Client: What surface of the target does this binder cover?

Consultant: A stretch of strands and nearby loops and helices, with hydrophobic side chains beside a group of basic ones. The target is a pyridoxamine 5'-phosphate oxidase N-terminal domain-containing protein. All structures and binding outcomes here are computational estimates, not measurements.

Client: Here is the target: MASSLNDAGRALVDGPNFATIATINPDGSPQTSVVWVARDGADLLFSTVVGRKKDRNLRRDPRVSVSIFDIAQPYSYIEVRGEVTLTEEGGRELINSLSQKYTGADYTADGPEDVRVVVRLTPQRVVGTAA

And the starting 90-residue minibinder: SEMTYREKYEKYLPIIRELARGAGVSEELGVQFLKLFAANKIDYDMFQFILSRLRAAAKNPDPELEKLIALLVAAGAADDSPDDENEDEQ

In silico complex, binder last:
């Protein structure tokens, strides 16, 4: 069991794979959603907007579990556990970077009052076949 | 500023049906995908990405797109808590 990504884990995060992120609802039950993911050194980055379900859950309880599998080889996967931090600084840059990664273009679907949030996960535990 | 389940569903239902039909993707699968988005099981940005892929597939057929959508539907359905659906329908 590892506390950081290795080369194989970094390749899963950097590749065109989707992540499933689990956050904690007010009643303690898990809530999962399929999201884009990026890497900044040892950390995983996710984008959300102030007021969305994930934003509300994470502001109350920062614990997450993130599952990523290789779309081409689904038995190759990681689960990353840890606590996130949320910051608004850099939020527009992040969503554009994610959009470039997955679509090849900057992100254009935000409304004028949307406030982007950087969700940063520093891994505490990494498990799975690519850990 | 967050849309409710009903607002998301009503806004996107005609759009996803038209786009799925034009792309040669099952309309039922498209509606399943929309319901998961409306329930916050598919991230908004992921949803917009798939809409973009459906629009492109109407012009240049993409035979792998339906499988991708089915995968995302399966992944998004992993946590089917009724309380989350009610909470999101403000």
């Amino acid at each position: 069991m590892a506390s950081s990504l290795n080369d194989a884990g970094r390749a899963l995060v950097d590749g065109p794979n989707f992540a499933t992120i689990a956050t904690i609802n007010p009643d303690g039950s898990p809530q999962t959603s399929v999201v884009w993911v990026a890497r900044d050194g040892a950390d995983l980055l996710f984008s959300t907007v102030v007021g969305r379900k994930k934003d509300r859950n994470l502001r109350r309880d920062p614990r997450v579990s993130v599952s990523i599998f290789d779309i081409a080889q689904p038995y190759s996967y990681i689960e990353v556990r840890g606590e996130v931090t949320l910051t608004e600084e850099g939020g527009r840059e992040l969503i554009n970077s994610l959009s470039q990664k997955y679509t090849g273009a900057d992100y254009t679907a935000d409304g004028p009052e949307d406030v982007r949030v950087v969700v940063r996960l520093t891994p505490q535990r990494v498990v799975g076949t690519a850990a | 500023s967050e849309m409710t389940y009903r607002e998301k569903y009503e806004k996107y239902l005609p759009i996803i049906r038209e786009l799925a039909r034009g792309a040669g993707v099952s309309e039922e699968l498209g509606v399943q995908f929309l319901k998961l988005f409306a329930a916050n099981k598919i991230d908004y940005d992921m949803f917009q990405f798939i809409l973009s892929r459906l629009r492109a597939a109407a012009k240049n057929p993409d035979p792998e797109l339906e499988k991708l959508i089915a995968l995302l539907v399966a992944a998004g359905a992993a946590d089917d808590s009724p309380d989350d659906e009610n909470e999101d329908e403000q």

Call the best design so far the parent. My claim: the variant with binder replacements A39H and S81Q binds about as well as the parent. True or false?

Consultant: False; it is predicted to bind worse. Neither binder A39 in helix 2 nor loop residue S81 has a steady target contact, and the variant cannot be placed reliably, so contacts do not explain the loss.

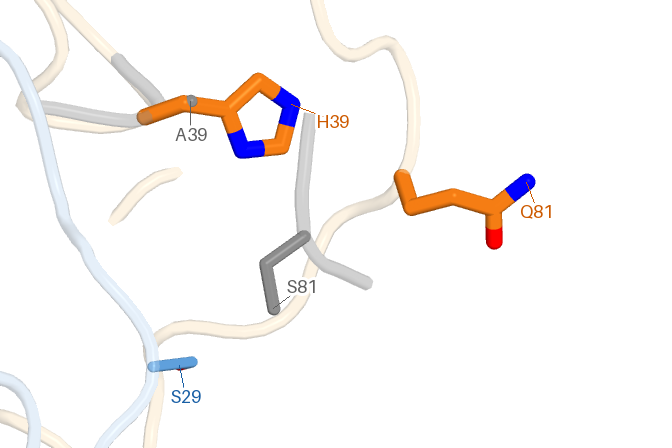
A39H and S81Q are laid onto the parent's pose near target S29, with old side chains gray, new ones orange and target residues blue. Throughout, dashed lines are the polar contacts of just the one model drawn; some don't hold up in repeat predictions, and the text doesn't count them.

Client: True or false: N40I, K41S and L68I together would boost affinity.

Consultant: False; predicted affinity goes down. In the parent, loop residues N40 and K41 make backbone hydrogen bonds with target Q31 and V34, while L68 in helix 4 rests against target F18. The variant's pose is uncertain, and no single replacement can be blamed.

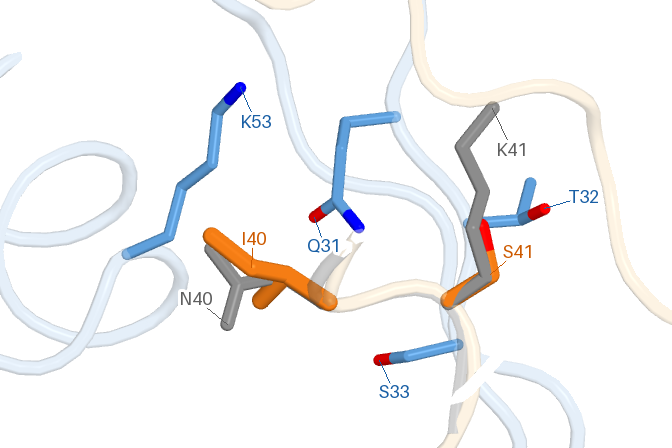
N40I and K41S are shown with target Q31, T32, S33 and K53.

Client: With D45Y, does the binder become less sticky?

Consultant: Yes, far less sticky in the prediction, with no dependable pose. Binder D45 in helix 3 forms salt bridges with target R52 and R116 and a hydrogen bond to target Y107. A bulky, neutral tyrosine presumably cannot replace that carboxylate.

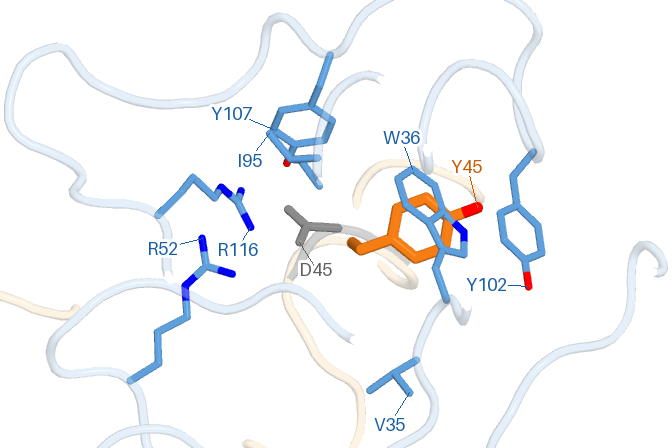
D45Y is laid onto the parent's pose among target residues including R52, Y107 and R116.

Client: Does the variant with D43Y, Y44E and Q48V bind less or more avidly than the parent?

Consultant: Far less avidly, as modelled. The parent's loop residue D43 pairs with target K54; in helix 3, Y44 lies against target R52 and Q48 grazes target Y107. Losing the salt bridge may matter, but three things change and the new contacts are unresolved.

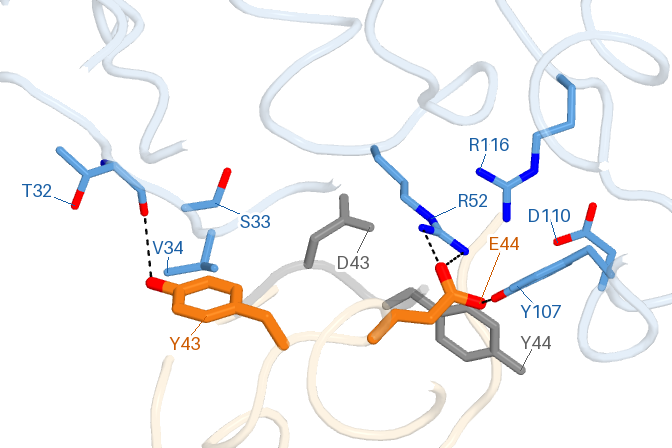
D43Y and Y44E are shown with target residues including V34, R52 and Y107.

Client: With Q48V alone, is binding tightened or loosened?

Consultant: Greatly loosened, by the prediction, and no clear pose emerges. Binder Q48's faint contact with target Y107 hardly explains that. Valine's branched side chain suits helices poorly, so it might unsettle helix 3 here.

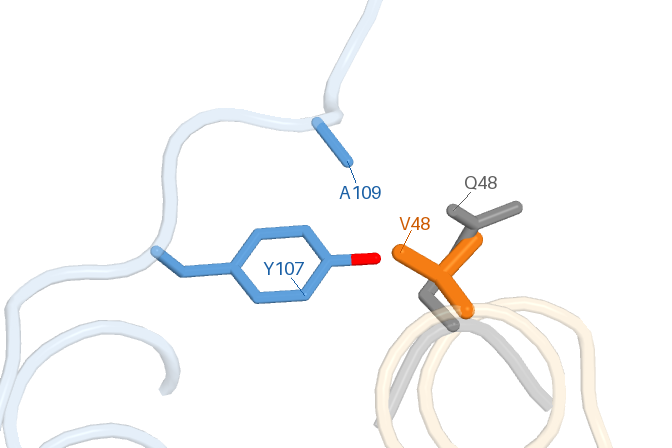
Q48V is shown with target Y107 and A109.

Client: Does L71T improve complementarity at the interface?

Consultant: No, computed binding worsens. Binder L71 in helix 4 makes a hydrophobic contact with target I71. Smaller, more polar threonine probably covers that spot less well, though its placement is uncertain.

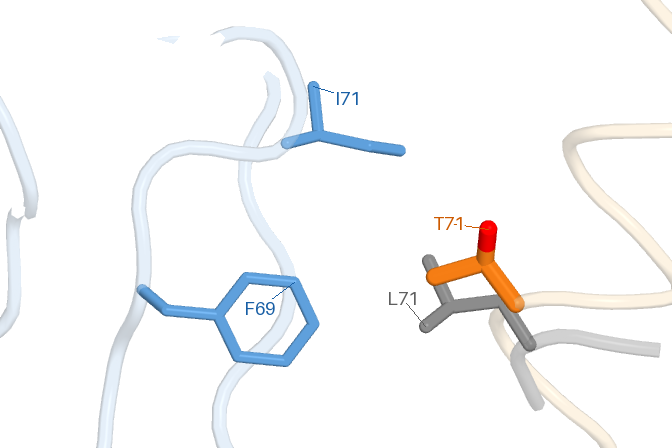
Binder L71T is shown with target F69 and I71.

Client: Claim: the variant with M46G and D79S binds about as well as the parent.

Consultant: False; it is predicted to bind far worse, without a reliable pose. Binder M46 in helix 3 nestles among target F18, V34, V35 and W36, and binder loop residue D79 touches target T32. Glycine would empty that hydrophobic site and could loosen the helix, although its effect is not isolated.

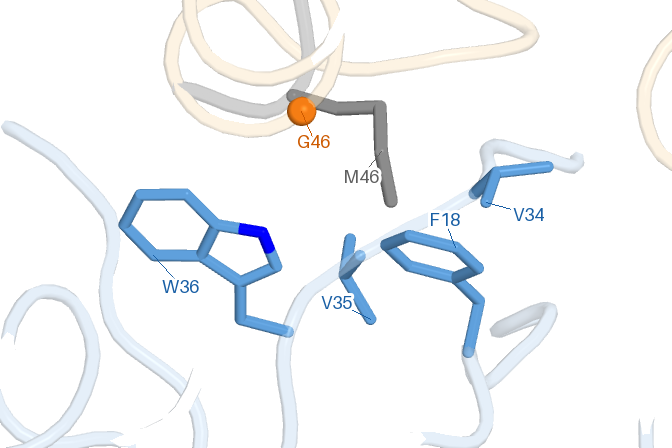
M46G is shown with target F18, V34, V35 and W36.

Client: True or false: D43N would raise affinity.

Consultant: False; predicted affinity falls sharply. Binder D43 bonds backbone to backbone with target V34, touches V35 and forms a salt bridge with K54. Asparagine is similar in size but neutral, which suggests the charge matters, though the new pose is unresolved. The starting design remains the parent.

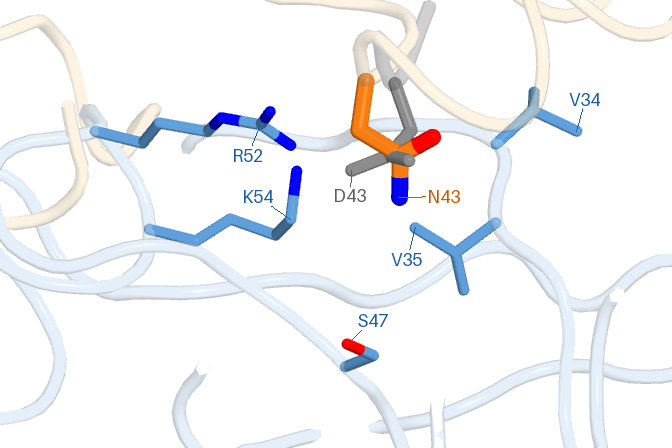
D43N is laid onto the parent's pose near target V34, V35 and K54.

Client: With K41H and M46I, does the binder become less sticky?

Consultant: No, it is predicted to be much stickier. Binder H41 keeps the backbone bond to target V34 and adds hydrogen bonds to target T32, including its backbone. Binder I46 meets the same four hydrophobic residues as methionine, perhaps more rigidly, and binder A39 gains a backbone hydrogen bond with target Q31. The two replacements cannot be credited separately; both enter the new parent.

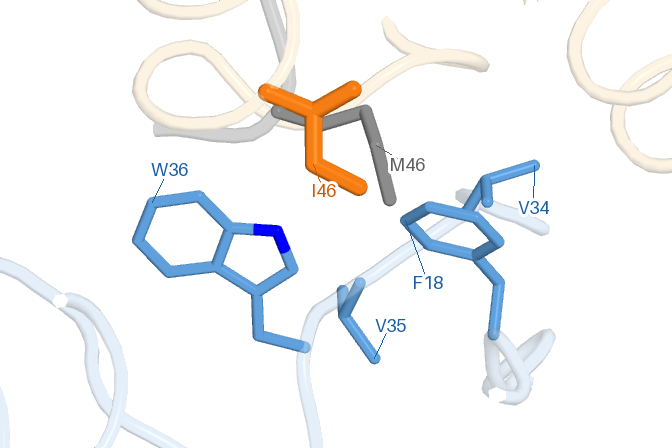
M46I is shown with target F18, V34, V35 and W36.

Client: Does the I46V variant bind less or more avidly than that parent?

Consultant: More avidly, as computed, so it becomes the parent. Binder V46 keeps target F18, V35 and W36 but no longer reaches V34. Binder F49 gains contact with target F18, while binder L68 and L71 lose it, and L71 also leaves target F69. These mixed shifts do not readily explain the gain.

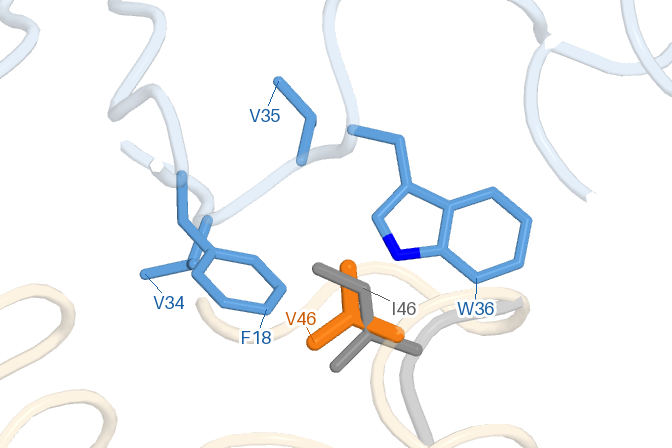
I46V is shown with target F18, V34, V35 and W36.

Client: With V46I, F49W and A75M, is binding tightened or loosened?

Consultant: Tightened, according to the prediction. Binder I46 regains target V34. W49 in helix 3 keeps target F18, W36 and T103 but drops Y102. In helix 4, A75 touches target F69 and has a backbone hydrogen bond with T20; M75 gives up that bond and spans target F18, V34 and F69. Binder L68 and L71 return to target F18. Fuller hydrophobic coverage plausibly helps, and all three replacements carry forward.

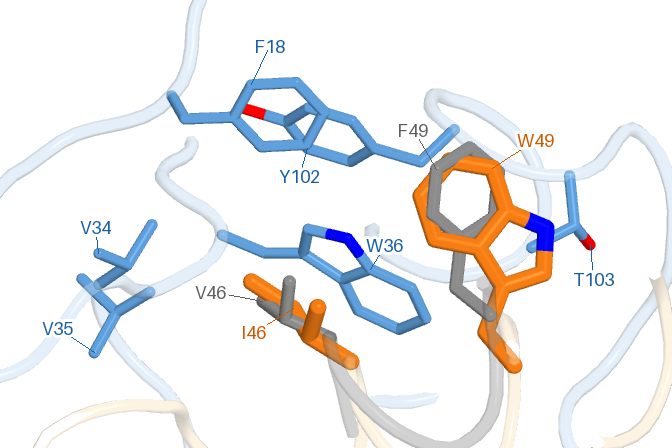
V46I and F49W are shown with target residues including F18, V34, W36 and T103.

Client: Do Y44E, D79G and N86K improve complementarity?

Consultant: No, predicted binding is about unchanged, and the parent stays. Binder E44 keeps the contact with target R52 and adds a salt bridge to it. In the binder's tail, G79 brushes target T32 where D79 now has no steady partner, and K86 loses faint contacts with target P26 and D27. The new charge pair may add little, or be offset.

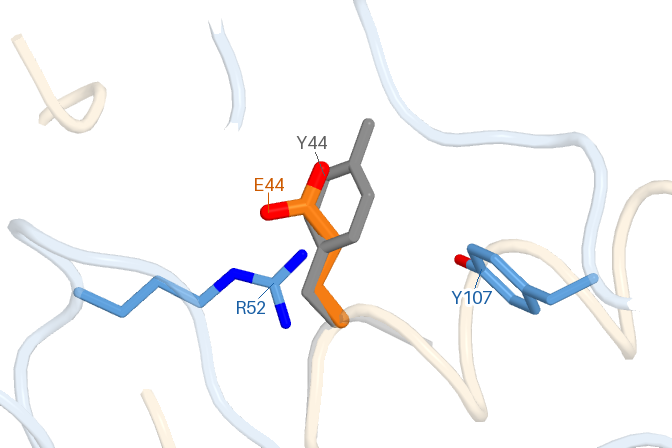
Y44E is shown with target R52 and Y107.

Client: Claim: the D43Y variant and the parent bind about equally.

Consultant: False; modelled binding is far worse, with no trustworthy pose. Like asparagine, tyrosine removes the charge facing target K54, and its ring may also crowd the backbone pairing with target V34.

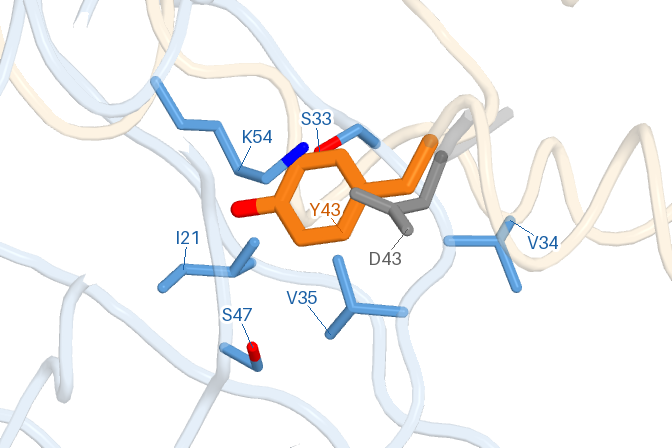
D43Y is laid onto the parent's pose near target V34, V35 and K54.

Client: True or false: I46L, L72T and M75Y would boost affinity.

Consultant: False; expected affinity drops steeply. All three parent residues, including L72 in helix 4, touch target F18. Altered branching, a small polar residue and a large ring could each disturb that cluster, but without a settled pose the cause stays open.

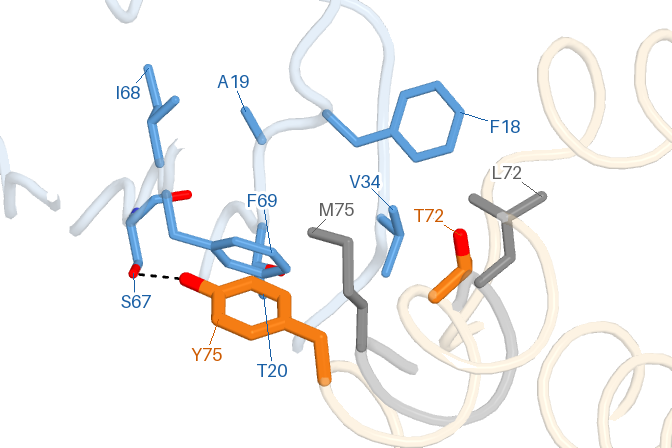
M75Y and L72T are shown with target residues including F18, V34 and F69.

Client: With I46F, E85R and E87K, does the binder become less sticky?

Consultant: Yes, far less sticky by the computed estimate. Binder F46 meets the same four residues as isoleucine, but binder D45 loses target W36 and binder L71 loses target F18, suggesting the ring displaces its neighbours. In the tail, position 85 has no steady contact either way, and K87 loses a faint one with target R56. Those charge reversals may contribute too.

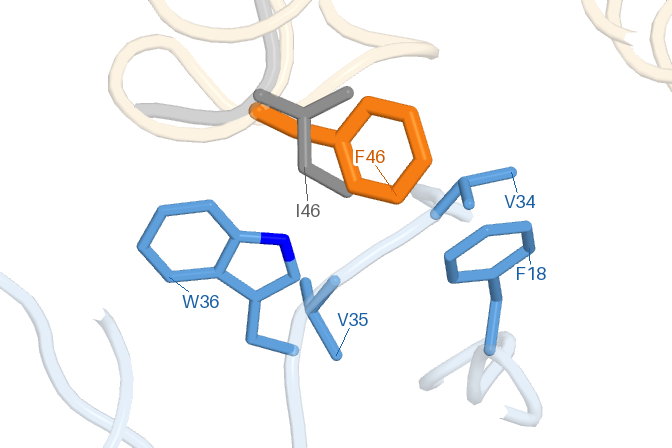
I46F is shown with target F18, V34, V35 and W36.

Client: Does the E85K variant bind less or more avidly than the parent?

Consultant: About equally avidly, as predicted, so the parent stays. Neither side chain at this binder loop position holds a target contact, which probably explains the tolerance.

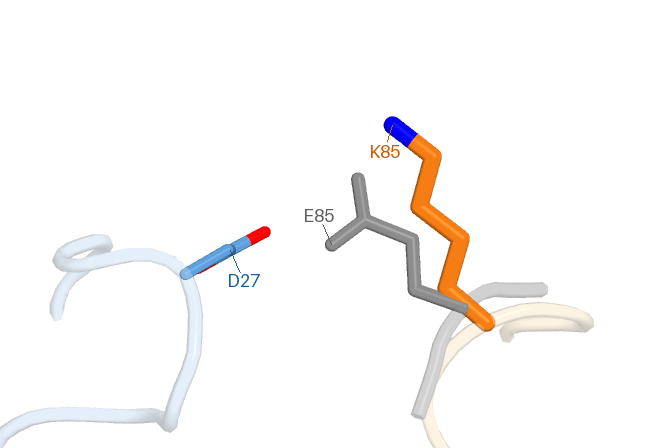
E85K is shown with target D27.

Client: With M75R, E85D and E87K, is binding tightened or loosened?

Consultant: Greatly loosened, in the prediction. Binder R75 still touches target F18 and F69 and adds hydrogen bonds to T20 and the F18 backbone, but loses V34. Binder D45 loses target W36, K87 loses the light touch on target R56, and position 85 stays unengaged. Placing a charge among hydrophobic residues may cost more than the new bonds repay, though E87K could share the blame.

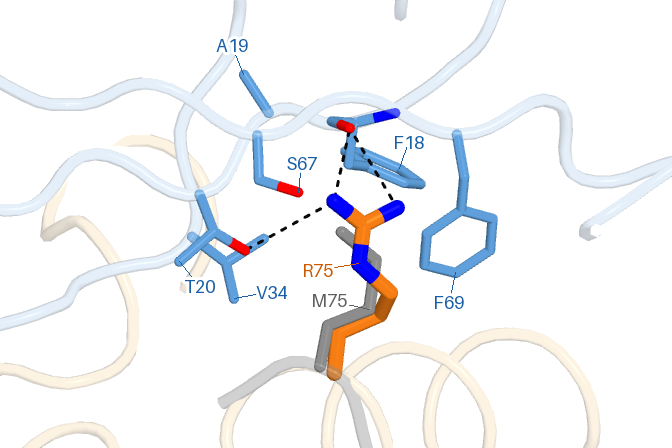
M75R is shown with target residues including F18, T20, V34 and F69.

Client: Which design ranks best overall?

Consultant: The one carrying K41H, M46I, F49W and A75M, predicted to bind far better than the start and with a confidently modelled interface: SEMTYREKYEKYLPIIRELARGAGVSEELGVQFLKLFAANHIDYDIFQWILSRLRAAAKNPDPELEKLIALLVAMGAADDSPDDENEDEQ

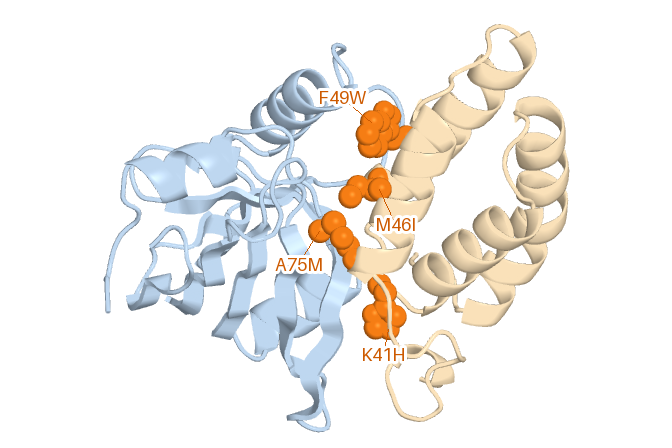
The whole final complex shows the target in pale blue and the binder in pale orange, with side chains that differ from the start as orange spheres.

Client: So what does this target want from a binder?

Consultant: The predictions favor two acidic anchors: binder D43 facing target K54, and binder D45 engaging target R52 and R116. Nearby, binder positions 41 and 43 pair with the backbone of target V34, and histidine at 41 adds hydrogen bonding to target T32.

They also favor hydrophobic cover over target F18, V34, V35, W36 and F69. On the binder, that means compact isoleucine or valine at 46, an aromatic at 49, leucines at 68, 71 and 72, and methionine at 75, although several of these are judged only in combination.

They argue against losing either anchor's charge, valine at 48 and threonine at 71. Combined replacements also cast doubt on glycine, leucine or phenylalanine at 46, and tyrosine or arginine at 75. Binder position 85 appears tolerant, but at the interface an extra salt bridge or hydrogen bond is no guarantee of better predicted binding.